# Side-chain preferences of a minibinder against a peptidyl-prolyl cis-trans isomerase

The target was a peptidyl-prolyl cis-trans isomerase.

Target sequence: MTKSAKVFFDLAINQKPAGRLTFKLFNETVPKTAENFRALCTGEKGKSALSGMPLTYKGSKFHRIIPGFMAQGGDFTRGDGRGGESIYGAKFADENFKIAHKGPVLSMANAGPNTNGSQFFICFQDTPWLDGKHTVFGKIEQGEELLKKLESIGTPSGAPTATVEIVDCGEIHE

Starting binder sequence: MTEEEKEELEEKISDVLFKKQKAKVQKVVDEIFENNPELRTEDGWREVNELADLIMFLFRRALEKELSKL

Structure prediction before any mutation:
């Protein structure tokens, strides 16, 4: 019996299927943060009472990709880094900072302390300067080749050179 | 010095420099918000902190490049 959720993103690059990323979430260490991501992958919470938007990553884009650093996405309300919502309401508190930014981890993007919504980033490498500022809540399990493809699409300014869309997402039950 | 010892020294130097630079960048961020109250919005926090994180990334990349020349 697993206490860690597993989830996936199926990505398209310029509307062409590009493959799957799979993630292991750290539910034991950051249960609230992991549950938010899991439920936004399944879409099980339906529509937001705040915005009327579907609470789901499905159809959202990676809007900021910086090679050697990270790929950021999860803004399903605005698509540009200024939006997003959590399943708990607009924002929720930083649960803890127990897990370091080592390797290709999932971490919460934010706009300062205690402003977690739905935006996240996937690190291409260690980013220790983010420790204590962003809650790490998962890691890549499969899809390293696709992750390298995402990295190649980025720019130093972060504007991607191609559209990267999450065309499907959900939980993996095994 | 062995290649292993050189790598260990480079890691120690990198760790010290990263810690010092992180503290300096955070101090600048704090001063920016202290002196510019109009930036105390979600967009302002996001923009300033994203720039600070980018600066730290660029610092790491430059440091790694220079240390690899040793």
């Amino acid at each position: 019996m697993t206490k860690s959720a597993k989830v996936f993103f199926d990505l398209a690059i310029n509307q062409k299927p590009a493959g799957r990323l799979t993630f292991k979430l750290f539910n034991e260490t950051v249960p609230k943060t992991a549950e938010n991501f899991r439920a936004l992958c399944t879409g099980e919470k339906g529509k937001s009472a705040l915005s009327g938007m579907p609470l789901t990553y499905k159809g959202s884009k990676f809007h900021r990709i910086i090679p050697g650093f990270m790929a950021q996405g999860g803004d399903f309300t605005r698509g540009d880094g200024r939006g997003g919502e959590s399943i708990y309401g607009a924002k929720f508190a930083d649960e803890n900072f127990k897990i370091a930014h080592k390797g290709p981890v999932l971490s919460m993007a934010n706009a300062g302390p205690n402003t977690n919504g739905s935006q996240f980033f996937i690190c291409f490498q260690d980013t220790p300067w983010l420790d204590g500022k962003h809650t790490v809540f998962g890691k890549i399990e499969q899809g390293e080749e696709l992750l390298k493809k995402l990295e190649s699409i980025g720019t130093p300014s972060g504007a991607p050179t191609a559209t990267v869309e999450i065309v499907d997402c959900g939980e993996i039950h095994e | 010095m062995t290649e292993e010892e050189k790598e260990e020294l480079e890691e120690k130097i990198s760790d010290v420099l990263f810690k010092k630079q992180k503290a300096k960048v955070q101090k600048v961020v704090d001063e920016i918000f202290e002196n510019n109250p109009e930036l105390r919005t979600e967009d302002g926090w996001r923009e300033v902190n994203e720039l600070a994180d980018l600066i730290m990334f660029l610092f790491r990349r430059a440091l790694e490049k220079e240390l690899s020349k040793l």

All structures and effects on binding reported here came from computation, and none was measured experimentally.

## Binder helix 2 and target residues F69, R64 and K91

Trial 1 changed F to M at position 57, where the ring lay against target I66, G68, F69 and W129. Predicted affinity was about the same, and F57 stayed. Methionine reached only F69 and W129, but small contact gains elsewhere may have compensated.

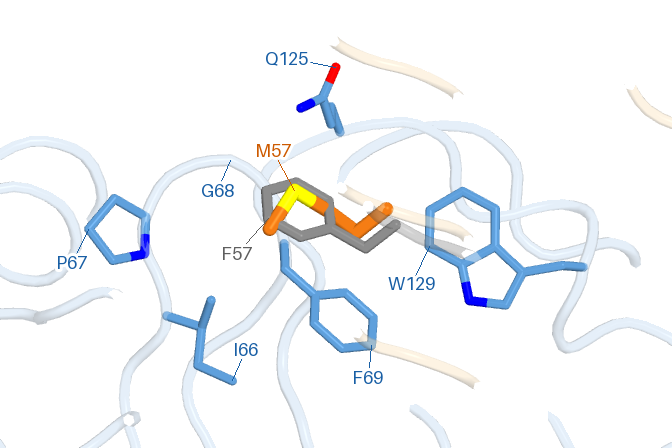
F to M at position 57 near target I66, F69 and W129, with the old side chain gray, the new one orange and target residues blue. Here and below, any dashes link polar atoms that lie close in one sampled model; the text follows the consensus of the predictions, so the two can differ.

Trial 2 changed E to N at position 50, which formed a salt bridge with target R64. The variant scored level with the start and was set aside. Asparagine still touched R64, suggesting that the charge pair was not essential.

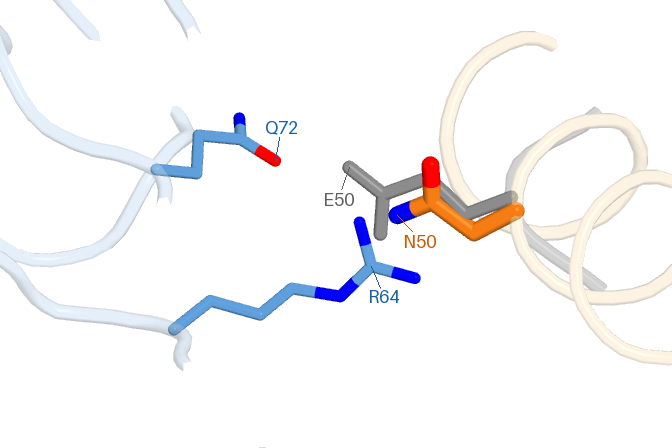
E to N at position 50, with target R64 and Q72.

Trial 3 changed E to V at position 42, which rested against target K91. Predicted affinity fell sharply, and E42 was retained. The variant could not be placed reliably on the target, so its contacts were unknown. A short, branched hydrocarbon may be a poor substitute for a flexible acid beside lysine, and valine also tends to disfavor helices.

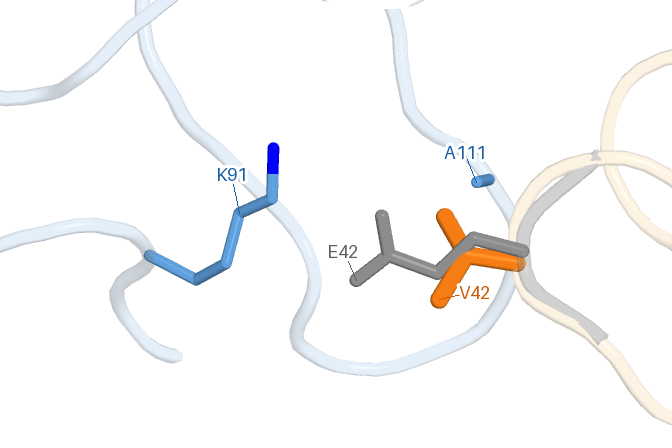
E to V at position 42, overlaid on the earlier pose, with target K91 and A111.

## The target's W129 region and R82 loop

Trial 4 changed F to Q at position 18, in binder helix 1, where the ring contacted target W129. The variant was predicted to bind more tightly and became the working design. Glutamine only grazed target P128, but binder K22 gained a hydrogen bond to the W129 backbone, binder D43 a salt bridge with target R82, and binder R60 a contact with P128. Binder R46 lost its packing against target G81. The benefit was probably indirect, with removal of the ring letting other residues settle.

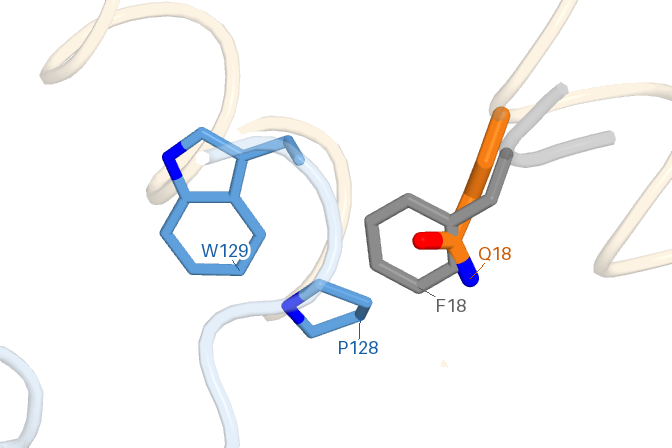
F to Q at position 18, with target P128 and W129.

Trial 5 changed Q to R at position 18, replacing the glutamine that brushed target P128. The variant scored below the working design, which kept Q18. Arginine made fuller contact with P128, so more contact did not ensure a better result. As both phenylalanine and arginine ranked below glutamine, this site may prefer a smaller side chain.

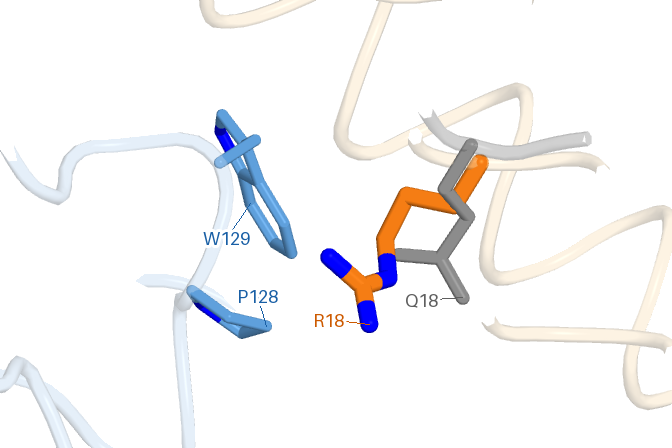
Q to R at position 18, with target P128 and W129.

Trial 6 changed K to Y at position 22, where lysine lay against target W129 and hydrogen-bonded to the backbones of W129 and D131. The predicted effect was strongly negative, and the mutation was dropped. Tyrosine touched W129 but made neither bond, while binder D53 lost its backbone hydrogen bond to W129 and its contact with target L130. A rigid ring probably could not reach the backbone oxygens as lysine's flexible, charged tip had.

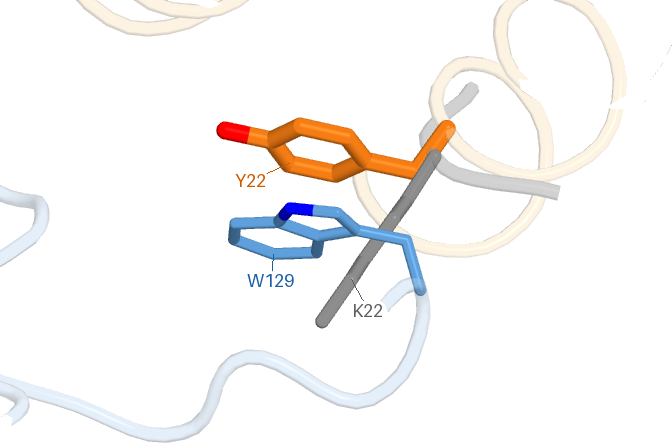
K to Y at position 22 beside target W129, with the old binder overlaid on the new pose.

Trial 7 changed D to A at position 43, the helix 2 residue salt-bridged to target R82. Predicted affinity hardly moved, and D43 remained. Alanine had no consistent target contact, implying that this salt bridge contributed little overall.

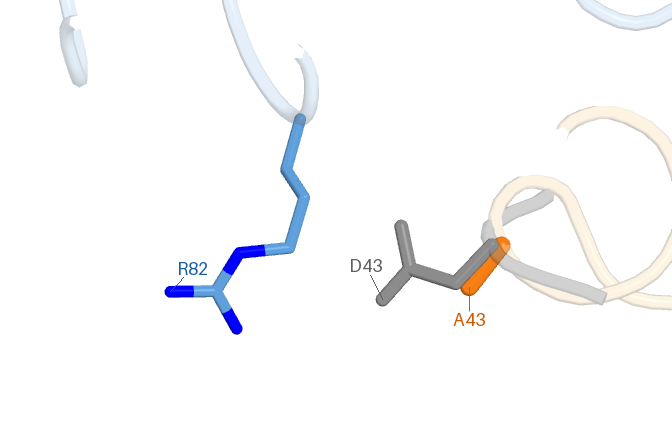
D to A at position 43, with target R82.

Trial 8 changed K to F at position 22, the hydrogen-bond donor to target W129 and D131. The variant was predicted to bind far more weakly, and K22 stayed. No dependable binding arrangement emerged. Phenylalanine's side chain cannot donate hydrogen bonds, so both aromatic substitutions pointed to a need for those backbone interactions.

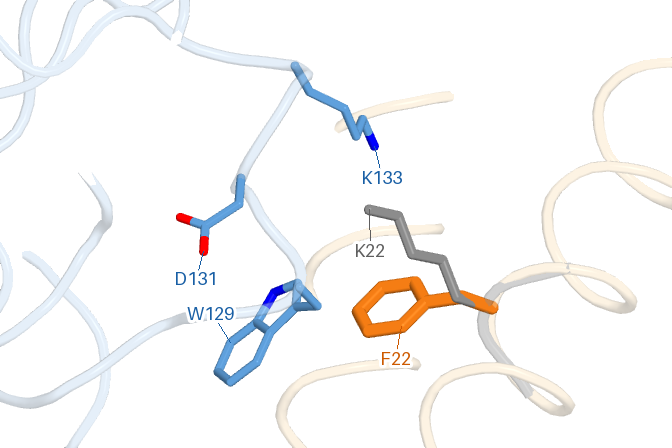
K to F at position 22, overlaid on the earlier pose, with target W129, D131 and K133.

## The target's A111 loop and the interface periphery

Trial 9 changed W to R at position 45, where the helix 2 tryptophan leaned on target A111. Predicted affinity rose, and the mutation joined Q18 in the working design. Arginine kept the A111 contact, binder E50 gained a hydrogen bond to target Q72, and binder D43 lost its salt bridge. Removing the bulky indole may have let the helix sit better, although the local contact did not explain the gain.

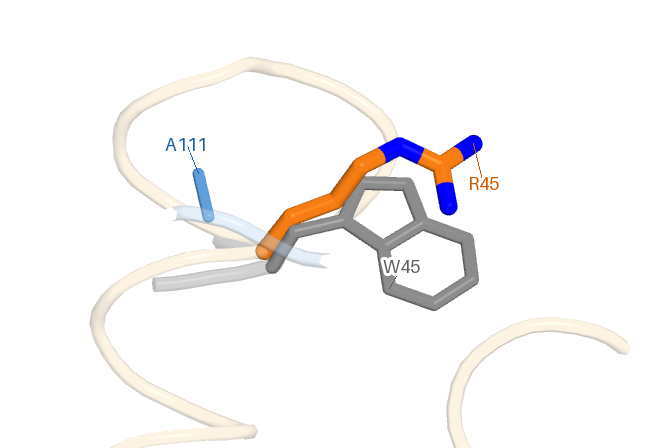
W to R at position 45, with target A111.

Trial 10 changed E to R at position 10, a helix 1 site without persistent target contact. The predicted effect was neutral, and E10 was kept. Arginine found no partner either, presumably lying too far away for the charge reversal to matter.

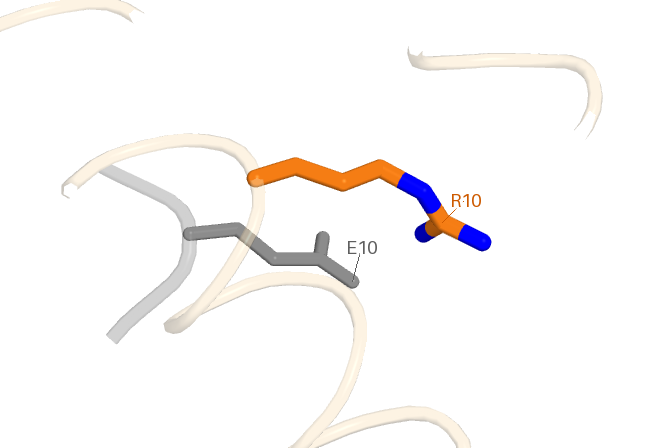
E to R at position 10, with no target residue near enough to be drawn.

Trial 11 changed L to Y at position 54, which touched target I66 from helix 2. The variant scored about the same as the working design and was not adopted. Tyrosine kept that contact and added a hydrogen bond to the backbone of target P156, which may merely have replaced bonds to water.

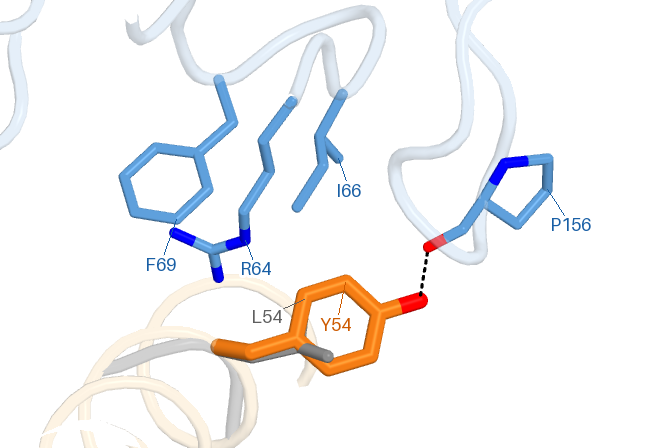
L to Y at position 54, with target R64, I66, F69 and P156.

Trial 12 changed D to H at position 43, which now touched target R82 without a salt bridge. Predicted affinity held steady, leaving D43 in place. Histidine contacted R82 and hydrogen-bonded to it. Together with the alanine result, this suggested a tolerant position.

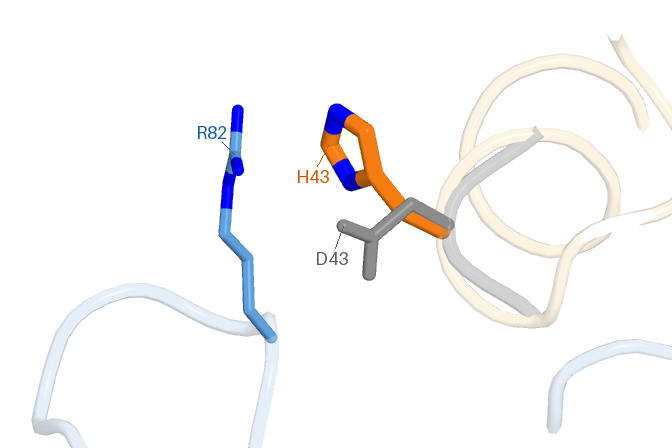
D to H at position 43, with target R82.

## The surface around target W129

Trial 13 changed R to M at position 60, where the helix 2 arginine lay against target P128 and W129. The variant was superior by the score and became the working design. Methionine contacted only W129, which binder Q18 now also reached. An uncharged, flexible side chain probably suited the indole surface, being less costly to withdraw from water than arginine.

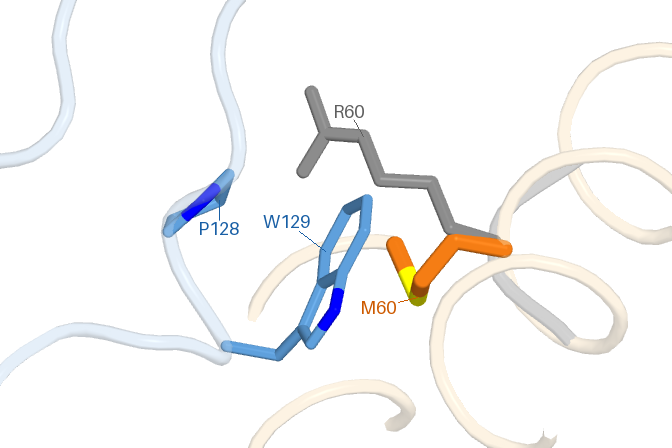
R to M at position 60, with target P128 and W129.

Trial 14 changed K to R at position 22, which bonded to the target backbone at W129 and D131 and touched W129 and K133. Predicted binding was essentially unchanged, and K22 remained. Arginine reproduced all these interactions, supporting the inference that the site needed a long, positively charged hydrogen-bond donor.

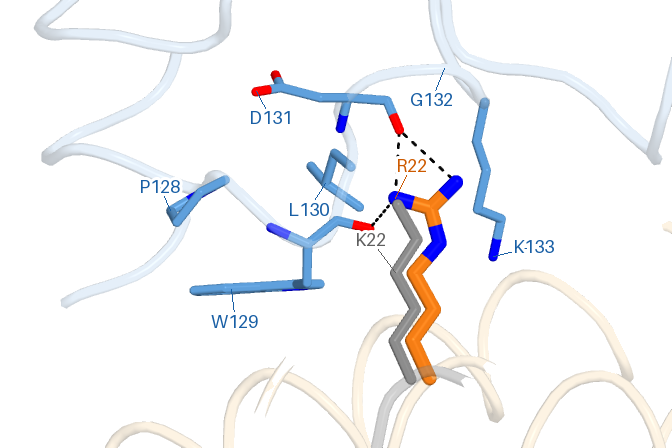
K to R at position 22, with target residues P128 through K133.

## The target's A111 loop and central strands

Trial 15 changed R to Y at position 45, next to target A111. The variant scored on a par with the working design, which kept R45. Tyrosine also contacted A111, so arginine's advantage over tryptophan was unlikely to depend on charge.

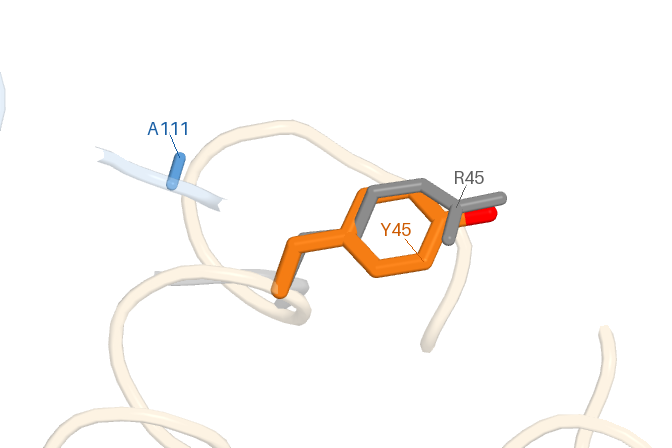
R to Y at position 45, with target A111.

Trial 16 changed L to A at position 54, which by then only skimmed target R64, I66 and F69. Predicted affinity was similar, and L54 was retained. Alanine made faint contact with R64 and F69, and binder E47 gained a salt bridge with target R82. With small and large residues scoring alike, position 54 appeared to contribute little.

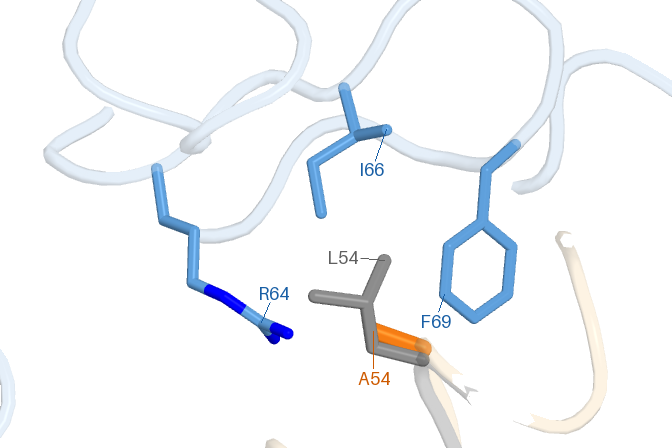
L to A at position 54, with target R64, I66 and F69.

## The whole interface

The best design came from trial 13 and scored far above the start, with a confidently predicted interface. It carried F to Q at position 18, W to R at position 45 and R to M at position 60.

Final binder sequence: MTEEEKEELEEKISDVLQKKQKAKVQKVVDEIFENNPELRTEDGRREVNELADLIMFLFMRALEKELSKL

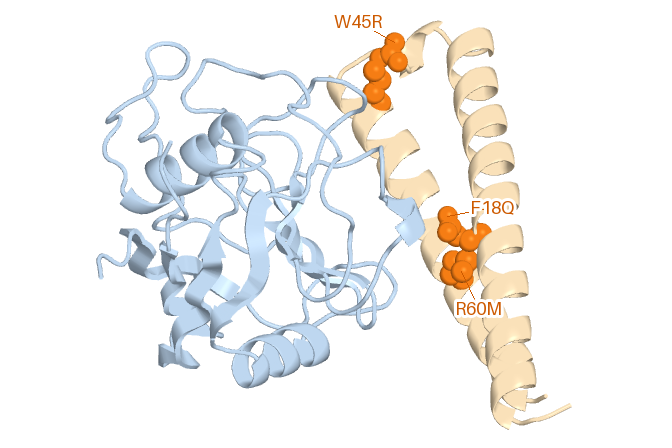
The final complex, with the target pale blue, the binder pale orange and side chains that differ from the start as orange spheres.

The predictions favored a binder that surrounded target W129. Binder M56, F57 and M60 supplied nonpolar contact, with methionine preferred to arginine at 60 and tolerated at 57. Position 18 did best with the moderately sized, neutral glutamine, and position 22 called for lysine or arginine to reach the target backbone at W129 and D131. Binder D53 linked to target W129, K133 and H134, although neither it nor binder M56 and R46 was varied.

Toward the other end of the interface, the predictions favored glutamate at binder position 42, paired with target K91, and arginine or tyrosine at 45, against target A111. Binder positions 10, 43, 50 and 54 tolerated the substitutions tried, and extra hydrogen bonds from 43 or 54 brought no clear gain. The choices to avoid, by these predictions, were chiefly an aromatic ring at 22 and valine at 42, followed by phenylalanine or arginine at 18 and tryptophan at 45.